The target is the sulfurtransferase complex subunit TusB from Candidatus Desantisbacteria.

Target sequence: MALYLVDKPNGEIAASVSAMDSDAKVVLIKDGVYLNPSTMHGKVYAMEDDVHARGLKDRLAGKAESIGYPQLVDLIVGNKVVNLA

Starting nanobody, numbered sequentially rather than by an antibody scheme: DVQLVESGGGLVQAGGSLRLSCAASGFTGSDYIEYWGRQAPGKGREWVSGINSKNGETYYASSVKGRFTISRDNAKNTLYLQMNNLKPEDTALYYCATFDLDISPDRPDGSYWGQGTQVTVSS

Co-folded model of the target and the binder:
């Protein structure tokens, strides 16, 4: 199972992730939290601190699961990490 | 080159204590995750404790909460795991790890880990 870390709001990255099968996991970090999760097929997570720092909580509510560092570590340990920088 | 070297493992009776150390060198990142993981024979890797580099917050897996304490000496660039009230279930290869959150196209993954130190808890 692949875990994709996305730190930039690049539309080509979003399109690539949206073409993946339903088992993909995506974590939006830093400026990646500006991406629209509704365009993606996999499970989408967003780092709570990055969302809060950019005032995006309401925009992402119900669209991406907000996670902290323990959940991020769990995802990193449990999956094959692929950087989409 | 990033190097992580664990020490402090050994054989201990149930109820006993050990302190693990992880000496880090070569790492220059400013935004990263540090954690202790473990792997028991025939099982997958699991994390047990972590510390956030930005704010110093500590995190524990439910199986070790209240028994293990993570800490860091920034001057020595060394991560510690104090393990108290050890149980036979804690027997594993313990490793420290970092994950660099400064993502770069020139680095296909940001994970670094040491070779580990064995902890064996006898009943």
């Amino acid at each position: 199972m692949a875990l994709y870390l996305v730190d930039k709001p690049n539309g080509e990255i979003a399109a690539s992730v949206s073409a993946m099968d339903s088992d993909a996991k995506v974590v939006l970090i830093k400026d990646g939290v500006y991406l629209n999760p509704s365009t993606m097929h996999g499970k989408v997570y967003a780092m709570e601190d990055d969302v809060h720092a950019r005032g995006l909580k309401d925009r992402l509510a119900g669209k991406a699961e907000s996670i902290g560092y323990p959940q991020l570590v769990d995802l990193i340990v449990g999956n094959k990490v692929v950087n989409l920088a | 080159d990033v190097q992580l070297v664990e020490s402090g493992g050994g054989l201990v009776q149930a109820g006993g204590s050990l302190r693990l150390s992880c000496a880090a060198s070569g790492f220059t990142g400013s935004d990263y995750i540090e954690y202790w993981g473990r792997q028991a024979p025939g099982k997958g890797r699991e994390w047990v404790s972590g510390i956030n580099s930005k704010n110093g917050e500590t995190y524990y897996a439910s199986s070790v909460k209240g028994r293990f304490t993570i800490s860091r000496d920034n001057a020595k660039n060394t991560l510690y795991l104090q393990m108290n009230n050890l149980k036979p279930e804690d027997t594993a290869l313990y490793y420290c790890a970092t994950f660099d959150l400064d993502i770069s196209p020139d680095r296909p993954d940001g994970s670094y880990w040491g070779q580990g130190t064995q902890v064996t808890v006898s009943s």

All structures here were computed rather than measured, so every effect on binding is a prediction too.

## Trial 1: N52F and K54W

In the starting nanobody, the first reference, CDR2 residue N52 rested against target Y69, which K54 only grazed. Predicted affinity decreased sharply. The variant could not be placed reliably, perhaps because two large aromatics crowded this spot.

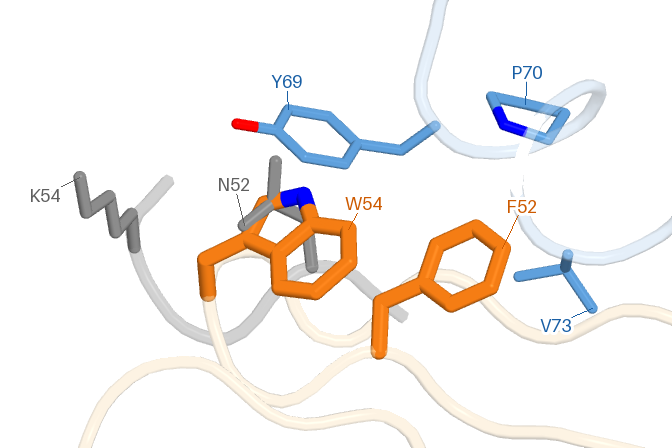
N52F and K54W near target Y69, P70 and V73, with old side chains gray, new ones orange and target residues blue. Throughout, dashed lines are the polar contacts of just the one model drawn; the text counts only contacts that most of the models share.

## Trial 2: D102Y

D102, in the binder's CDR3, formed a salt bridge with target K30. The tyrosine variant was predicted to bind far worse. No dependable pose emerged, but a neutral ring cannot replace that charge pair, which likely contributed.

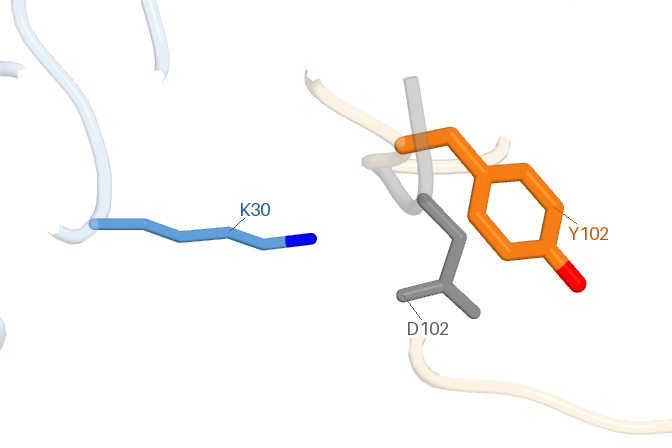
D102Y laid onto the reference pose, beside target K30.

## Trial 3: D102G

This edit removed the side chain that paired with target K30. The result was a poorer predicted binder, with an uncertain pose. Since both small and large replacements did badly, the missing negative charge was a plausible common cause.

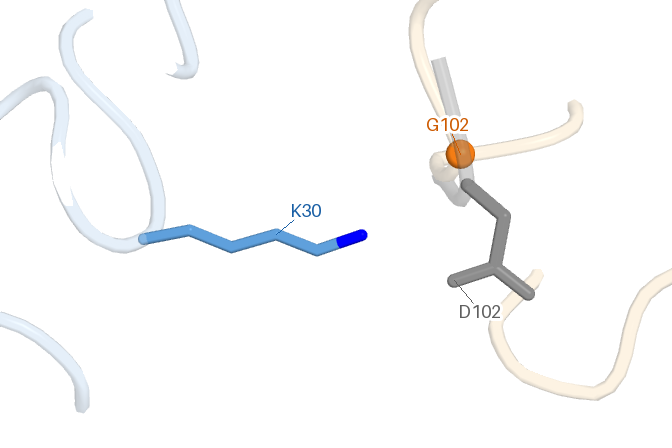
D102G beside target K30.

## Trial 4: F99Y and P108S

In CDR3, F99 sat against target L5, I76 and V81, while P108 brushed target N83. Predicted affinity decreased, and the new contacts were unresolved. A hydroxyl may have suited the greasy patch poorly, or losing proline may have loosened the loop.

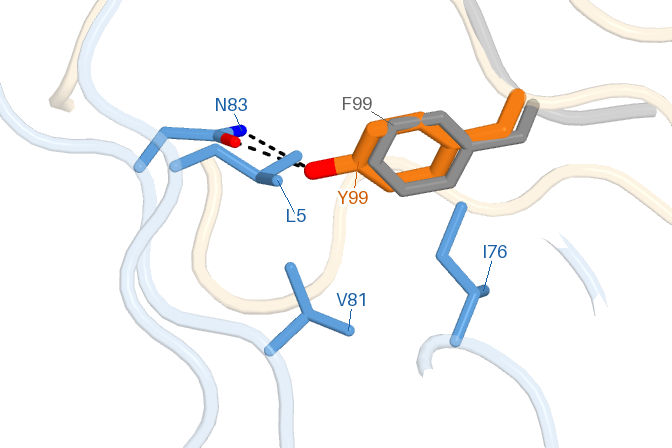
F99Y among target L5, I76, V81 and N83.

## Trial 5: D31E and D102E

D31 in CDR1 and D102 both made salt bridges to target K30. With two glutamates, the nanobody was predicted to bind worse and had no settled pose. Glutamate keeps the charge but adds a carbon, so reach probably mattered at one or both positions.

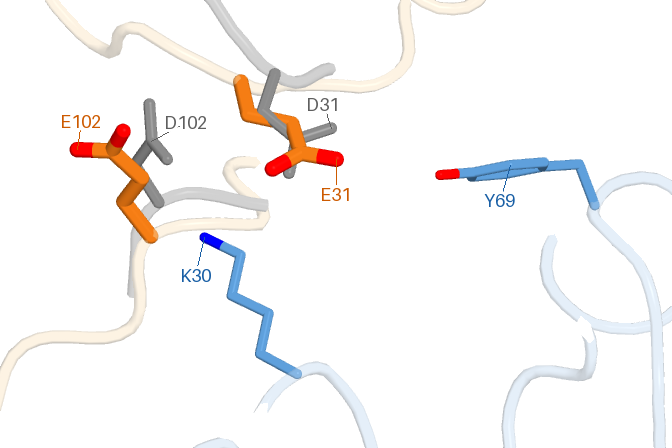
D31E and D102E with target K30 and Y69.

## Trial 6: Y59W and F99V

Y59 in CDR2 lay against target Y69 and P70, and F99 against target L5, I76 and V81. Predicted affinity was about the same, so the reference stayed.

W59 additionally reached target V73, whereas V99 kept only target I76. Elsewhere, binder N52 hydrogen-bonded to target Y69, binder I103 met target V6, and binder I33 lost target V73. Gains and losses may have cancelled.

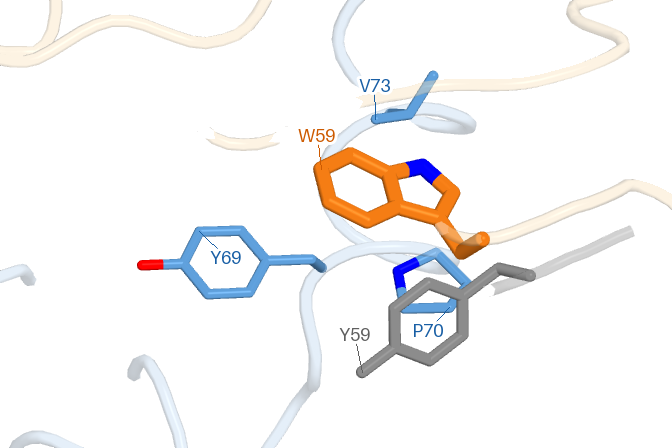
Y59W with target Y69, P70 and V73.

## Trial 7: I103V and S104V

I103 in CDR3 nestled among target L5, D7, I29, N83 and A85, the last of which S104 skimmed. The pair of edits gave a much poorer predicted binder with no trustworthy pose. Valine may have underfilled the space at 103, or its branching at 104 may have strained the loop.

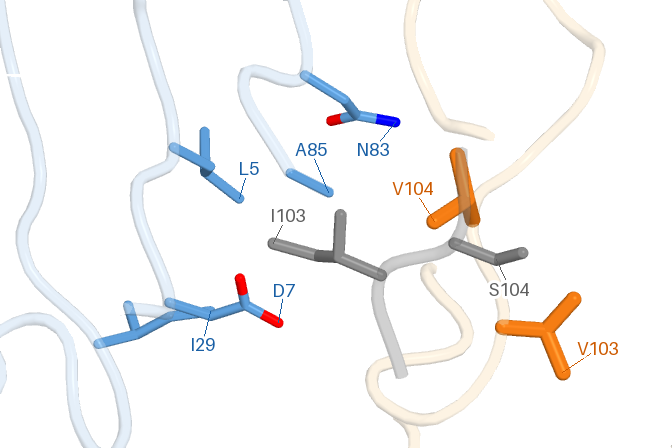
I103V and S104V laid onto the reference pose, with target L5, D7, I29, N83 and A85.

## Trial 8: Y35L and L101T

Y35 in CDR1 covered V73 and V77 on a target helix, and the backbone of binder L101 hydrogen-bonded to target K30. The variant was predicted to bind worse. Its placement was unclear, leaving lost aromatic coverage and a disturbed CDR3 backbone as possible causes.

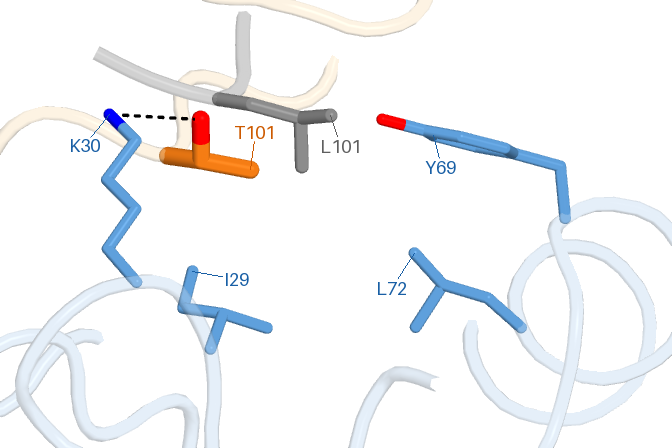
L101T near target I29, K30, Y69 and L72.

## Trial 9: N52V and D109H

N52 leaned on target Y69, while D109 in CDR3 hardly met target N83. Predicted affinity increased, and both edits entered the reference.

V52 and H109 kept the same partners, and binder I103 lost target I29, so the contacts offered no clear explanation. Nonpolar valine may have suited the tyrosine ring better than an amide did, but this trial could not separate the edits.

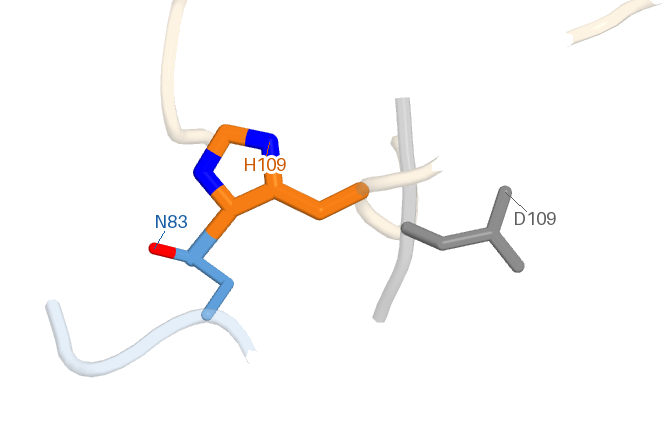
D109H beside target N83.

## Trial 10: F99L and H109Y

F99 spanned target L5, I76 and V81, and H109 lightly touched target N83. A large decrease in predicted affinity followed, without a reliable pose. Leucine may have fitted the patch poorly, though valine had been tolerated alongside Y59W, and the new tyrosine could also have been responsible.

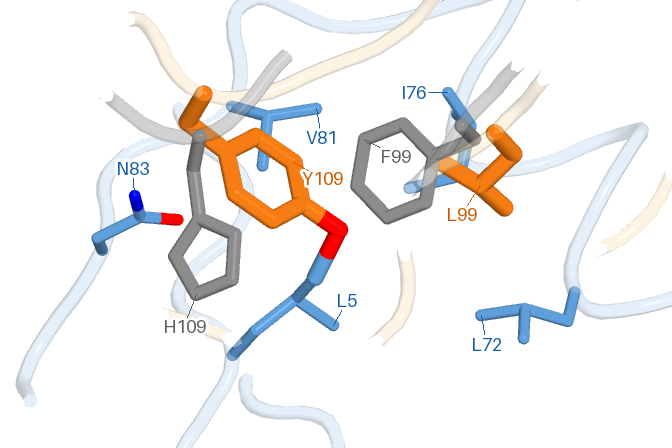
F99L and H109Y with target L5, L72, I76, V81 and N83.

## Trial 11: D102Y and S111I

D102 paired with target K30, while S111 in CDR3 just reached target I76. This design was predicted to bind much worse, and its contacts could not be established. D102Y alone had been very costly earlier, so it probably sufficed here.

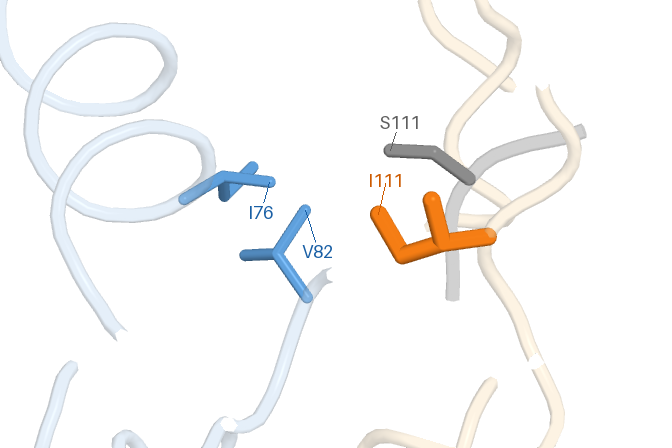
S111I near target I76 and V82.

## Trial 12: V52N

This edit returned V52, which lay against target Y69, to asparagine while keeping binder H109. Predicted affinity decreased. N52 still met target Y69, and binder I103 regained target I29. The reversal isolated a benefit from valine, plausibly because it covers the ring without burying a polar group.

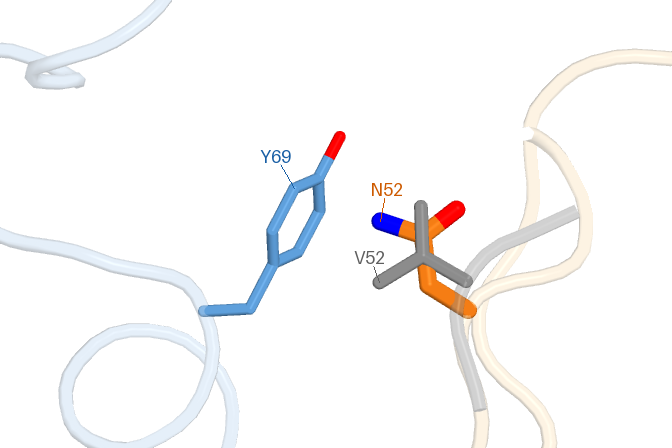
V52N beside target Y69.

## Trial 13: H109N and S111W

H109 and S111 made only glancing contact with target N83 and I76, respectively. The variant was a poorer predicted binder.

W111 settled onto target I76 and V77, and N109 grazed target V81 and N83. However, binder I33 lost target L72, and framework residue W47 lost target D74. The bulky ring may have gained local contact by shifting the nanobody on the helix.

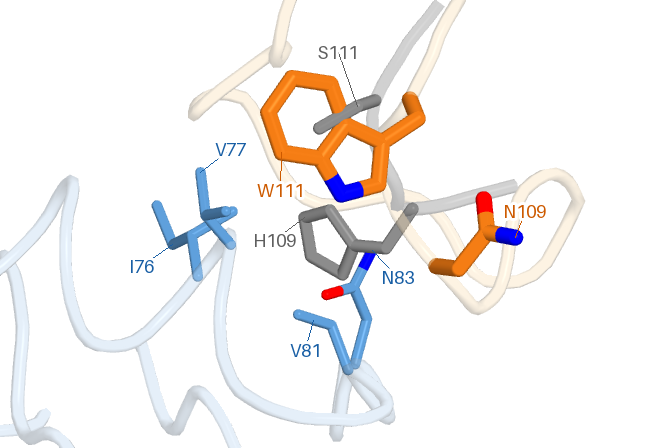
H109N and S111W with target I76, V77, V81 and N83.

## Trial 14: D31N and Y35W

D31 formed a salt bridge with target K30, and Y35 rested on target V73 and V77. Predicted affinity decreased steeply, and no convincing pose was found. Neutralizing the acid, forcing a larger ring against the helix, or both could explain it.

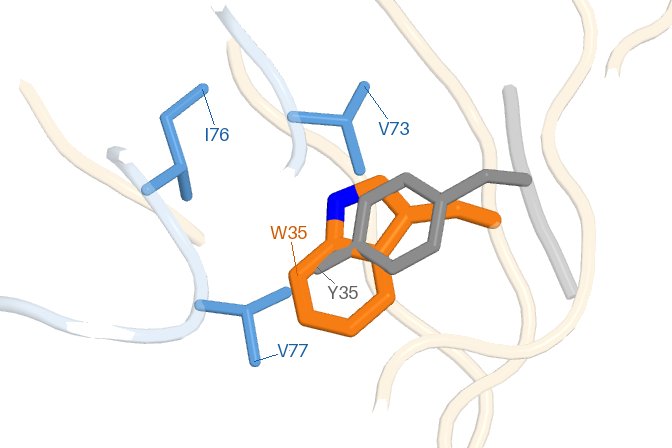
Y35W near target V73, I76 and V77.

## Trial 15: N55T and I103P

N55 in CDR2 brushed target D49, while I103 in this reference contacted target D7, N83 and A85. The variant was predicted to bind about equally well and was not kept.

T55 had no consistent partner and P103 only skimmed target D7. Binder H109 gained a hydrogen bond to that aspartate, which may have offset the lost packing.

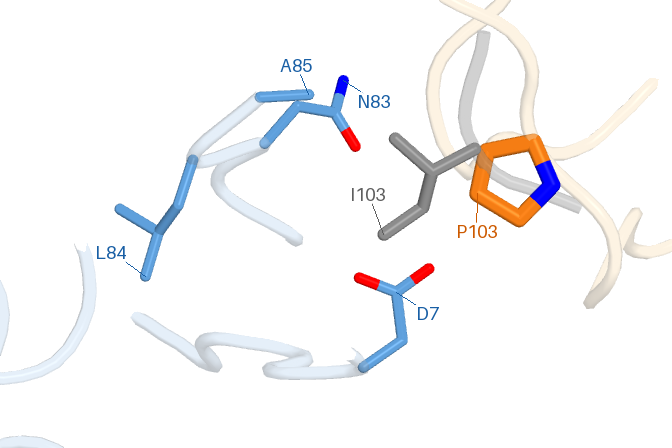
I103P with target D7, N83, L84 and A85.

## Trial 16: H109D and G110S

H109 scarcely touched target N83, and its CDR3 neighbor G110 had no lasting target contact. The edits produced a better predicted binder, which became the reference.

The restored D109 stayed peripheral, but S110 hydrogen-bonded to target N83, as did the backbones of binder R107 and P108. Binder I103 regained target I29, while binder I33 lost target L72. Serine may have steadied the loop along the target strand better than flexible glycine, although it was never tested alone.

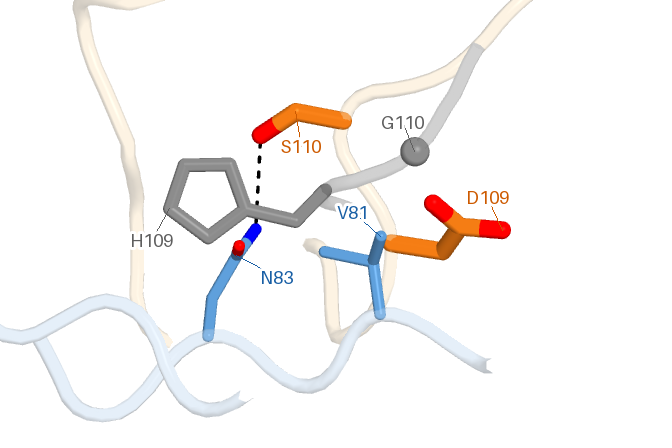
H109D and G110S beside target V81 and N83.

## Trial 17: L101M

L101 held target K30 through a backbone hydrogen bond. Predicted affinity was essentially unchanged, and leucine stayed.

M101 preserved that bond and reached target I29 and L72, while binder W47 gained a hydrogen bond to target D74. The cost of ordering a flexible methionine may have absorbed any benefit.

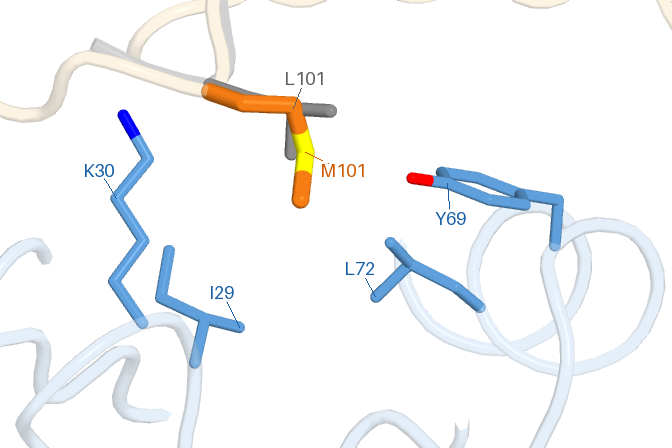
L101M among target I29, K30, Y69 and L72.

## Trial 18: I103L

I103 lay among target L5, D7, I29, N83 and A85. With leucine, the nanobody was predicted to bind far better, and it became the reference.

L103 kept all those partners except A85, and the backbones of binder S104 and P108 formed new hydrogen bonds to target N83. Leucine is the same size as isoleucine but branches farther from the backbone, which may have let the loop sit more snugly against the strand.

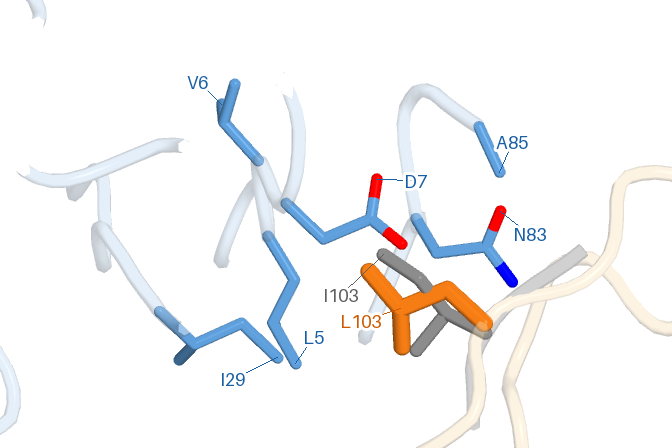
I103L among target L5, V6, D7, I29, N83 and A85.

## Trial 19: D109L and S110Q

D109 grazed target V81 and N83, and S110 hydrogen-bonded to the latter. Predicted affinity decreased.

L109 found no stable partner. Q110 rested against target N83 without the hydrogen bond, and the backbone bonds from binder R107 and P108 vanished. Binder E57 also came near the like-charged target D49. The longer glutamine may have displaced the loop, though either edit could have contributed.

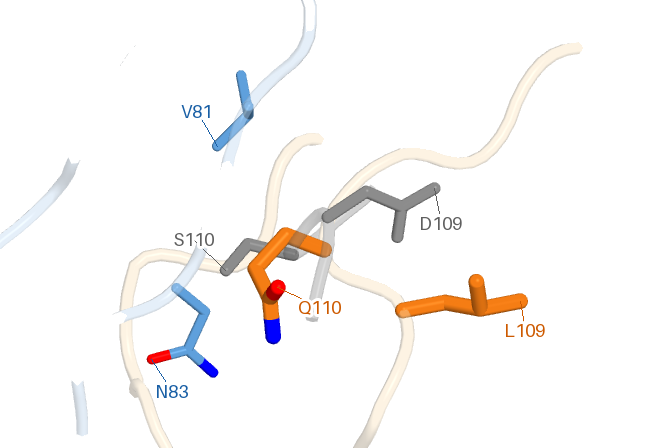
S110Q and D109L beside target V81 and N83.

## What the predictions favor

The best design came from trial 18. It carried N52V, I103L and G110S and was predicted to bind far better than the start, with a confidently modelled interface.

Final sequence: DVQLVESGGGLVQAGGSLRLSCAASGFTGSDYIEYWGRQAPGKGREWVSGIVSKNGETYYASSVKGRFTISRDNAKNTLYLQMNNLKPEDTALYYCATFDLDLSPDRPDSSYWGQGTQVTVSS

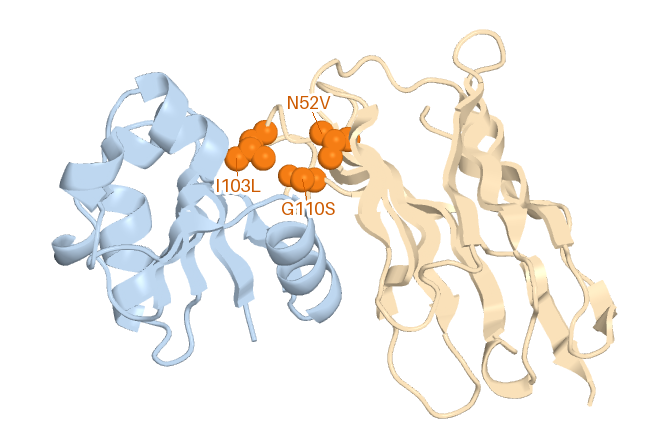
The final complex, with the target pale blue, the binder pale orange and side chains that differ from the start as orange spheres.

The predictions favor nonpolar and aromatic cover for the target helix from Y69 to V77, supplied by binder I33, Y35, W47, V52 and Y59, with F99 over target L5, I76 and V81. They also favor short acids at binder 31 and 102, both facing target K30. In CDR3, leucine at 103 and a small hydrogen-bonding serine at 110 accompanied a network of backbone bonds to target N83.

The modelled results argue against removing the charge at binder 102, lengthening both acids, or returning 52 to asparagine. Bulkier residues at binder 35, 52, 110 and 111 also look risky, though each was tried only alongside another edit. Extra contacts did not always increase predicted affinity, and the largest gain came from reshaping a side chain without enlarging it.